Sequence changes in a minibinder against a putative adenylate kinase

The target is a putative adenylate kinase from Thermofilaceae.

Target sequence: MAVLITGTPGVGKTSVAQSLASTLGKKYVDVAKLAAENNLVKGFDPELQAYIVDTSSVRALLEEILTCNEVVDTHIVECVPKRKVTHVIVLRLNPLELKKRLEARGYPNRKIAANVEAEVLDSVLIDAVKWFGERKVFEVDTTGKSVGEIVNIVRLVLEGKGRNFKPGNVNWLENFYYLLGKT

Starting binder sequence: MSEEEMKAQLRKFREFLKQYDDPEAKELIRKIDEVLESGDPEAMLQVILETVRWIKRMLKSGKLPFNFILKV

This is the structural model for those sequences.
Amino acid sequence: MAVLITGTPGVGKTSVAQSLASTLGKKYVDVAKLAAENNLVKGFDPELQAYIVDTSSVRALLEEILTCNEVVDTHIVECVPKRKVTHVIVLRLNPLELKKRLEARGYPNRKIAANVEAEVLDSVLIDAVKWFGERKVFEVDTTGKSVGEIVNIVRLVLEGKGRNFKPGNVNWLENFYYLLGKT
Amino acid sequence: MSEEEMKAQLRKFREFLKQYDDPEAKELIRKIDEVLESGDPEAMLQVILETVRWIKRMLKSGKLPFNFILKV
Repeated sequence: MAVLITGTPGVGKTSVAQSLASTLGKKYVDVAKLAAENNLVKGFDPELQAYIVDTSSVRALLEEILTCNEVVDTHIVECVPKRKVTHVIVLRLNPLELKKRLEARGYPNRKIAANVEAEVLDSVLIDAVKWFGERKVFEVDTTGKSVGEIVNIVRLVLEGKGRNFKPGNVNWLENFYYLLGKT
Repeated sequence: MSEEEMKAQLRKFREFLKQYDDPEAKELIRKIDEVLESGDPEAMLQVILETVRWIKRMLKSGKLPFNFILKV
């Protein structure tokens, strides 16, 4: 039973995925690190200060190594084989809090704007539902919650108690549309 | 959100919507022009929200790319 922890860069995927993996006795898989270690980075986008990965090659590698006992961490959901995961957890964060975290990381304004827009527009959720199907996907709003609280929610979802976390339960757009187009 | 900020957002949406040969996009453009003319803040907010709902529907249907606003 492999679990995907995903979300817009800066929402806290890594902290949640590492804690969940430790709690469940599962292997933590950092897809970005795996791609770099296997020479699957195709280039670098200097405007967004972001690495470009070979998505299909990463997916082929994960097909070979995933044994259904992992917590997988990536925002690029198409890197993950559809059939290797049972649950896809999309972490969501208040877009203003996300903006603050990205600013604290020192990202260029263009990268900050792109990621905040992605969160306002539900971009990772939409990609996750398209790739994995609605039944496997759950949304967890992390705003104001500790890593421990988020992990407890994810454990309830994995136990079949996740009906309140089905896709569509987090809506930023009507409250944060004014953040769109600020480059 | 100030009246000036709402007007700026509406003008941005108007230019974006012009790129689509879509009946709902054309209707939204007409509503934007009406509310910019009237200057009624409540009407302007309503048309902004109506436009953002249209954008979300288009993203869900796959008719808009992920970073479409950055290209407008």

All structures and binding effects described here are computed, and none is measured.

Trial 1. L45M+R53K leaves predicted binding essentially unchanged. Both replacements lie in the binder's helix 3 and are conservative, one staying hydrophobic and the other positive. Neither design docks reliably, so no contacts can be assigned, and the starting design remains the incumbent.

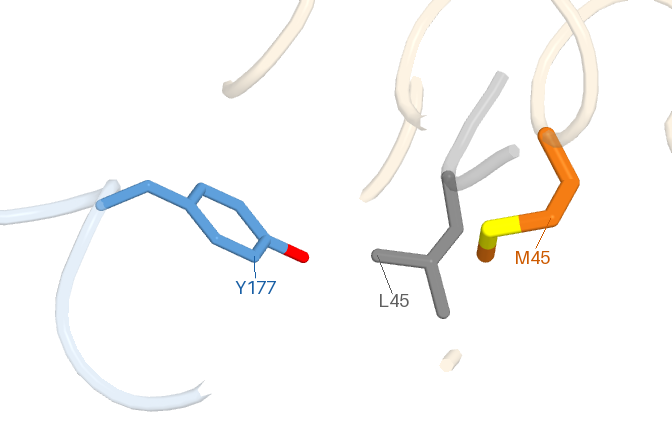
L45M near target Y177, with the old side chain gray, the new one orange and target residues blue. Throughout, dashed lines are the polar contacts of just the one model drawn; some don't hold up in repeat predictions, and the text doesn't count them.

Trial 2. I48N+L59V ranks worse and is dropped. Helix 3 trades one hydrophobic side chain for a polar amide and another for a shorter, branched one. Lost nonpolar surface may be the cost, but the binder's placement remains uncertain.

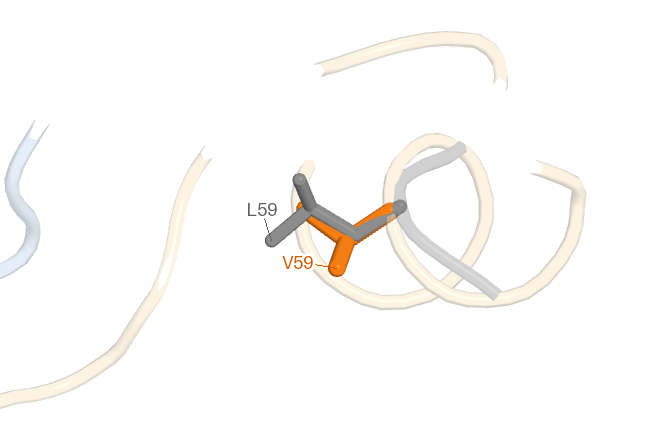
L59V, with the old binder overlaid on the new pose and no target residue near enough to draw.

Trial 3. I48E+V52P is predicted to diminish binding. It puts a charge and a proline into helix 3, and proline interrupts helical hydrogen bonding. Either could be responsible, and there is no dependable model of the complex to distinguish them.

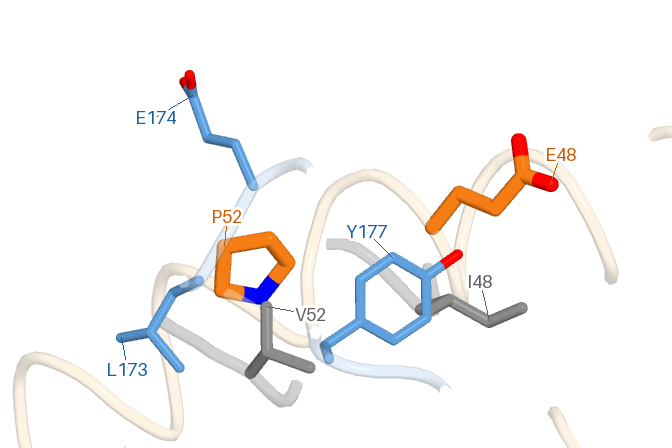
V52P and I48E with target L173, E174 and Y177.

Trial 4. I48M+F68Y is a poorer predicted binder than the incumbent. Position 48 stays hydrophobic but becomes more flexible, while the ring at 68, in helix 4, gains a hydroxyl. With docking unresolved, contacts offer no explanation.

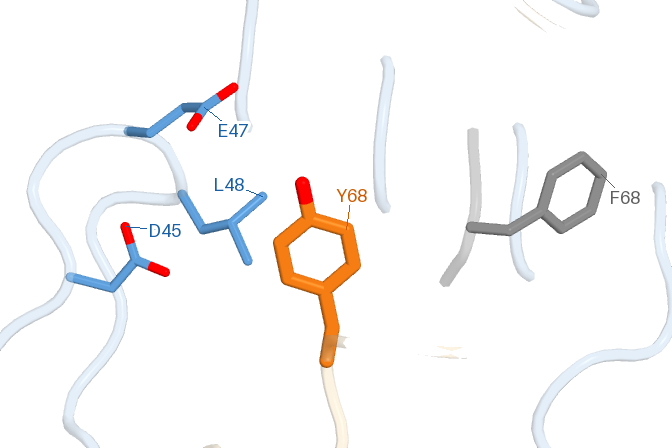
F68Y with target D45, E47 and L48, the old binder overlaid on the new pose.

Trial 5. L59E+F66V gives a predicted loss. A leucine in helix 3 becomes acidic, and helix 4 gives up an aromatic ring. Both changes reduce hydrophobic surface, a plausible cause that the uncertain pose cannot confirm.

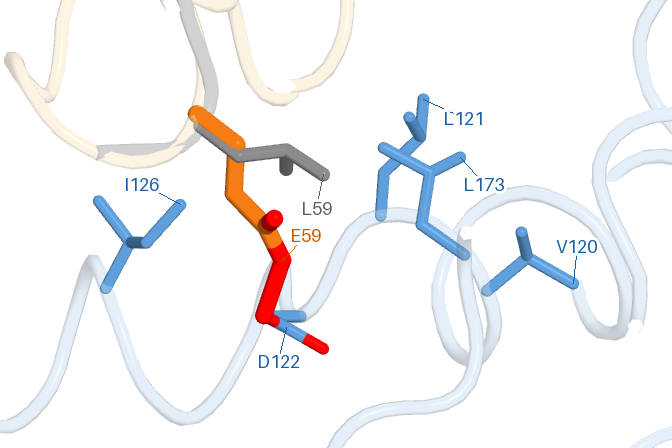
L59E with target V120, L121, D122, I126 and L173, the old binder overlaid on the new pose.

Trial 6. K71Y ranks about level with the incumbent and is not kept. Exchanging a positive charge for an aromatic ring in helix 4 does not settle the binder on the target.

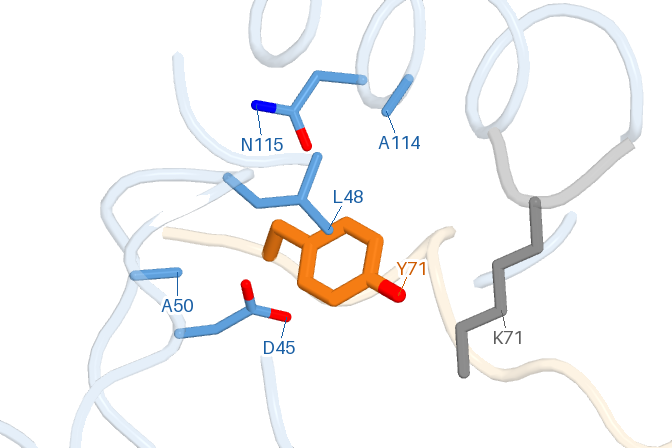
K71Y with target D45, L48, A50, A114 and N115, the old binder overlaid on the new pose.

Trial 7. L45R+F66H makes little difference to predicted binding. Hydrophobic residues in helices 3 and 4 become polar, but with no well-defined interface, this says little about what either position needs.

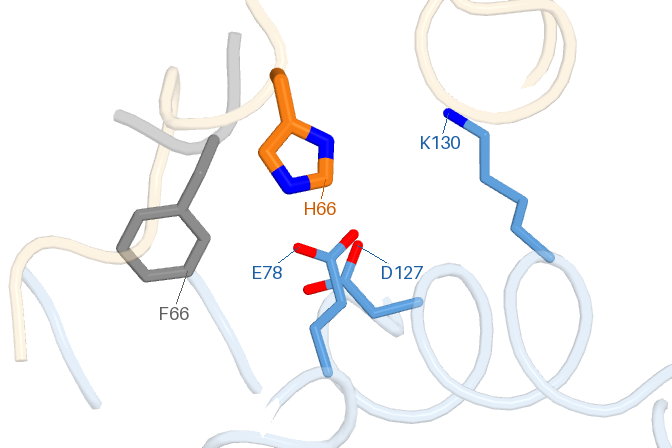
F66H with target E78, D127 and K130, the old binder overlaid on the new pose.

Trial 8. K56Y+F66M ranks worse, so the starting design stays. Helix 3 loses a positive charge and helix 4 a ring. Neither design has a trustworthy pose from which to read a cause.

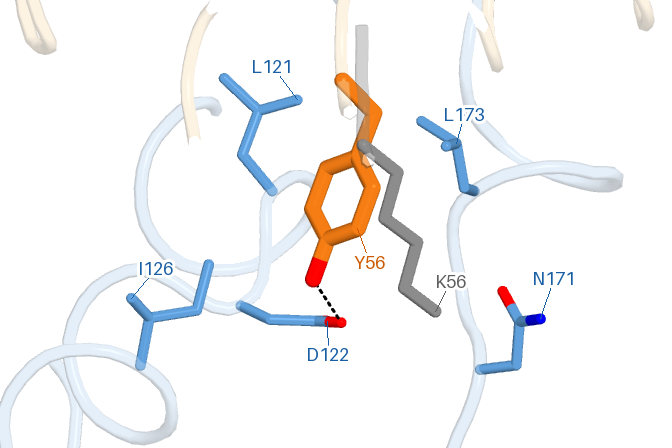
K56Y with target L121, D122, I126, N171 and L173.

Trial 9. M1Q is predicted to boost binding and becomes the incumbent. The binder now docks convincingly, with Q1, in its N-terminal loop, resting against target Y178. Glutamine is a polar side chain that can lie along an aromatic ring. The gain belongs to this single replacement, although one terminal contact hardly explains why the whole pose settles.

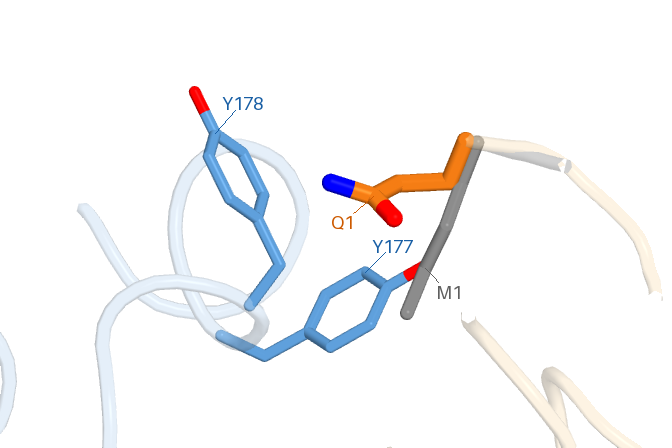
M1Q with target Y177 and Y178.

Trial 10. F68H+V72I is neutral in predicted binding and is set aside. Binder F68 lies against target L121, whereas H68 finds no consistent partner, and neither does either residue at the C-terminal position 72. Binder L70 loses its contact with target L180, but binder K71 also leaves the like-charged target R110. Lost packing and relieved repulsion may offset each other.

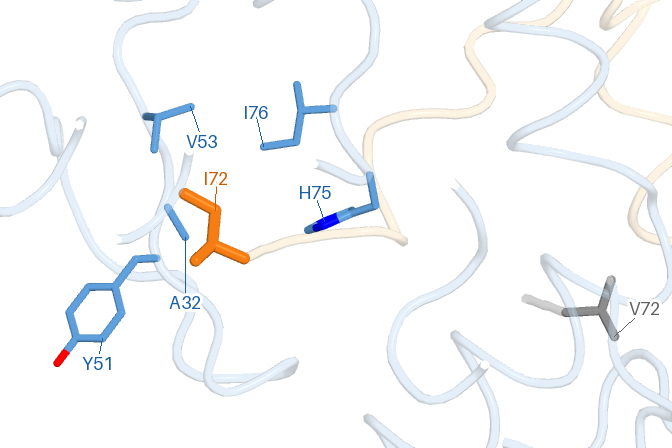
V72I with target A32, Y51, V53, H75 and I76, the old binder overlaid on the new pose.

Trial 11. V52A+F68H produces a large predicted gain, and both replacements are carried forward. In helix 3, V52 meets target L173 and L180, while the smaller A52 keeps only L173. H68 again gives up target L121. The pose shifts: in helix 1, binder Q9 gains a hydrogen bond to the backbone of target Y177, and binder F13 now meets target L180. Binder K12 loses its hydrogen bond to the target G181 backbone, binder L49 leaves target E174, and binder K71 moves away from target R110.

Because F68H and the relief of that repulsion also occur in trial 10 without a gain, a reasonable inference is that alanine makes room for a better fit. V52A is never tested alone, however, and may depend on H68.

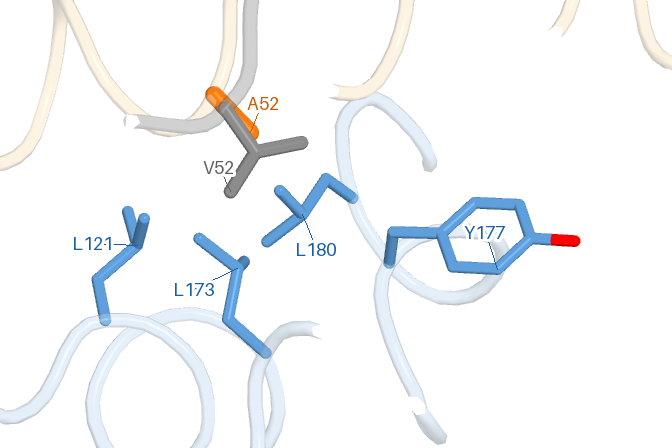
V52A with target L121, L173, Y177 and L180.

Trial 12. L45V+I69L is a better predicted binder and takes over as the incumbent. V45 keeps the contact that L45 makes with target Y177. In helix 4, I69 sits against target E117, whereas L69 only grazes target E117, L121 and S123. Binder L49 gains a contact with target L173. This added hydrophobic packing may account for the gain, which cannot be assigned to either replacement.

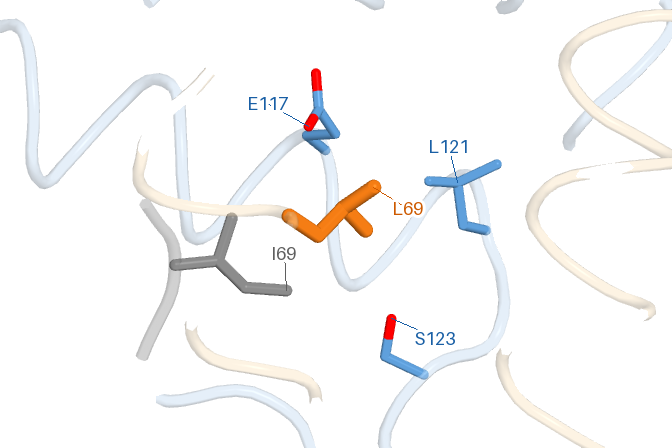
I69L with target E117, L121 and S123, the old binder overlaid on the new pose.

Trial 13. L49D+L59I causes a large predicted loss and is rejected. In the incumbent, L49 lies against target L173 and Y177, while L59 contacts target I126 and hydrogen-bonds through its backbone to target K130. The variant no longer docks reliably. Placing a carboxylate against a hydrophobic patch is the likelier cause, but isoleucine also suits a helix less well than leucine, and every pair that replaces L59 so far ranks worse.

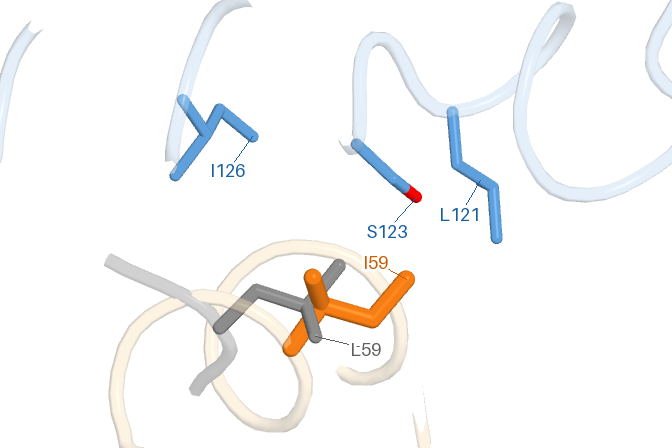
L59I with target L121, S123 and I126.

Trial 14. G62D+L69V ranks about the same, and the incumbent stands. Loop residue G62 only brushes target K130, whereas D62 forms a salt bridge with it. Position 69 exchanges its marginal contacts for an equally faint one with target I52. The salt bridge may be worth little at an exposed edge, or the valine may cancel its benefit.

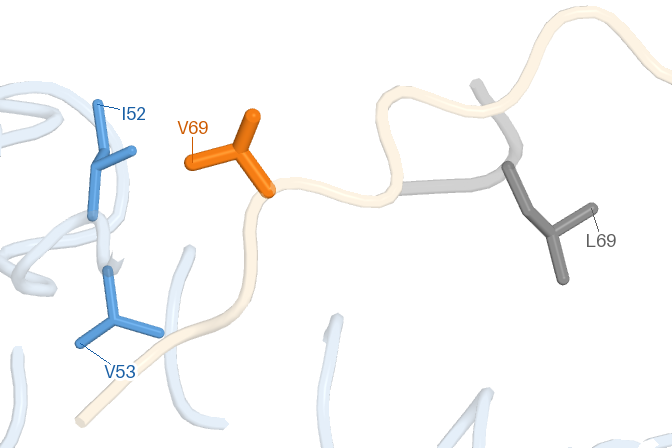
L69V with target I52 and V53, the old binder overlaid on the new pose.

Trial 15. K60Q+V72I brings no appreciable change in predicted binding and is not adopted. In helix 3, Q60 contacts target I126 just as K60 does, suggesting that the charge is dispensable. The V72 backbone hydrogen-bonds to target T183, while I72 instead meets target A32 and forms a backbone-to-backbone hydrogen bond with target Y51. The C-terminus appears able to change partners with little consequence.

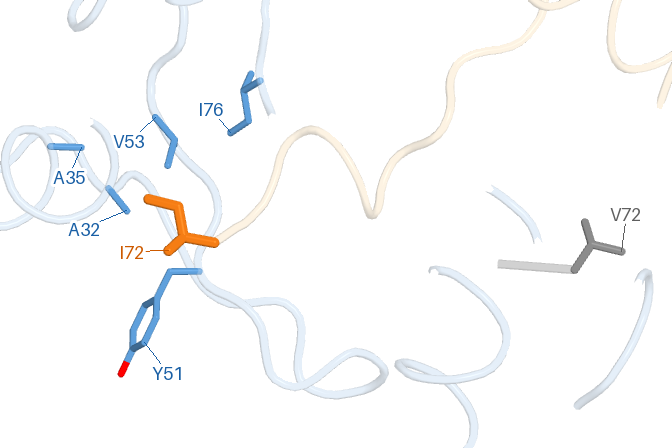
V72I with target A32, A35, Y51, V53 and I76, the old binder overlaid on the new pose.

The best design is that of trial 12, carrying M1Q+L45V+V52A+F68H+I69L. It ranks far better than the start and has a confidently predicted interface.

Final binder sequence: QSEEEMKAQLRKFREFLKQYDDPEAKELIRKIDEVLESGDPEAMVQVILETARWIKRMLKSGKLPFNHLLKV

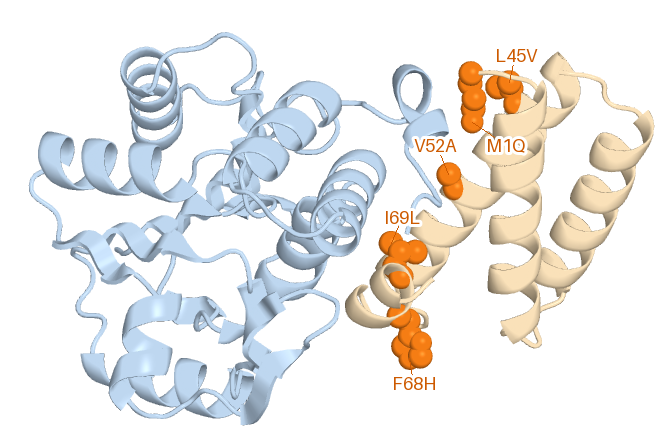
The final complex, with the target pale blue, the binder pale orange and side chains that differ from the start as orange spheres.

The predictions favor a binder that lays a hydrophobic helix face against target L173, Y177 and I126. In helix 3, V45, I48 and L49 cover target Y177, L49 and a small A52 meet target L173, and L59 and the long side chain at 60 contact target I126. Positive residues complement nearby acids: binder R53 forms a salt bridge with target E174, and binder K56 forms one with target D122 while lying against target L121 and I126.

At the target's C-terminal end, the models favor glutamine at binder position 1 against Y178, an aromatic F13 against L180, and hydrogen-bond donors for the target backbone, with binder Q9 reaching Y177 and L180 and binder K12 reaching T183.

The predictions argue against charge at binder position 49, proline at 52, and replacing I48, K56 or L59, although each caution rests on paired replacements. The pairs that add contacts at the periphery, through positions 62 and 72, bring no predicted gain.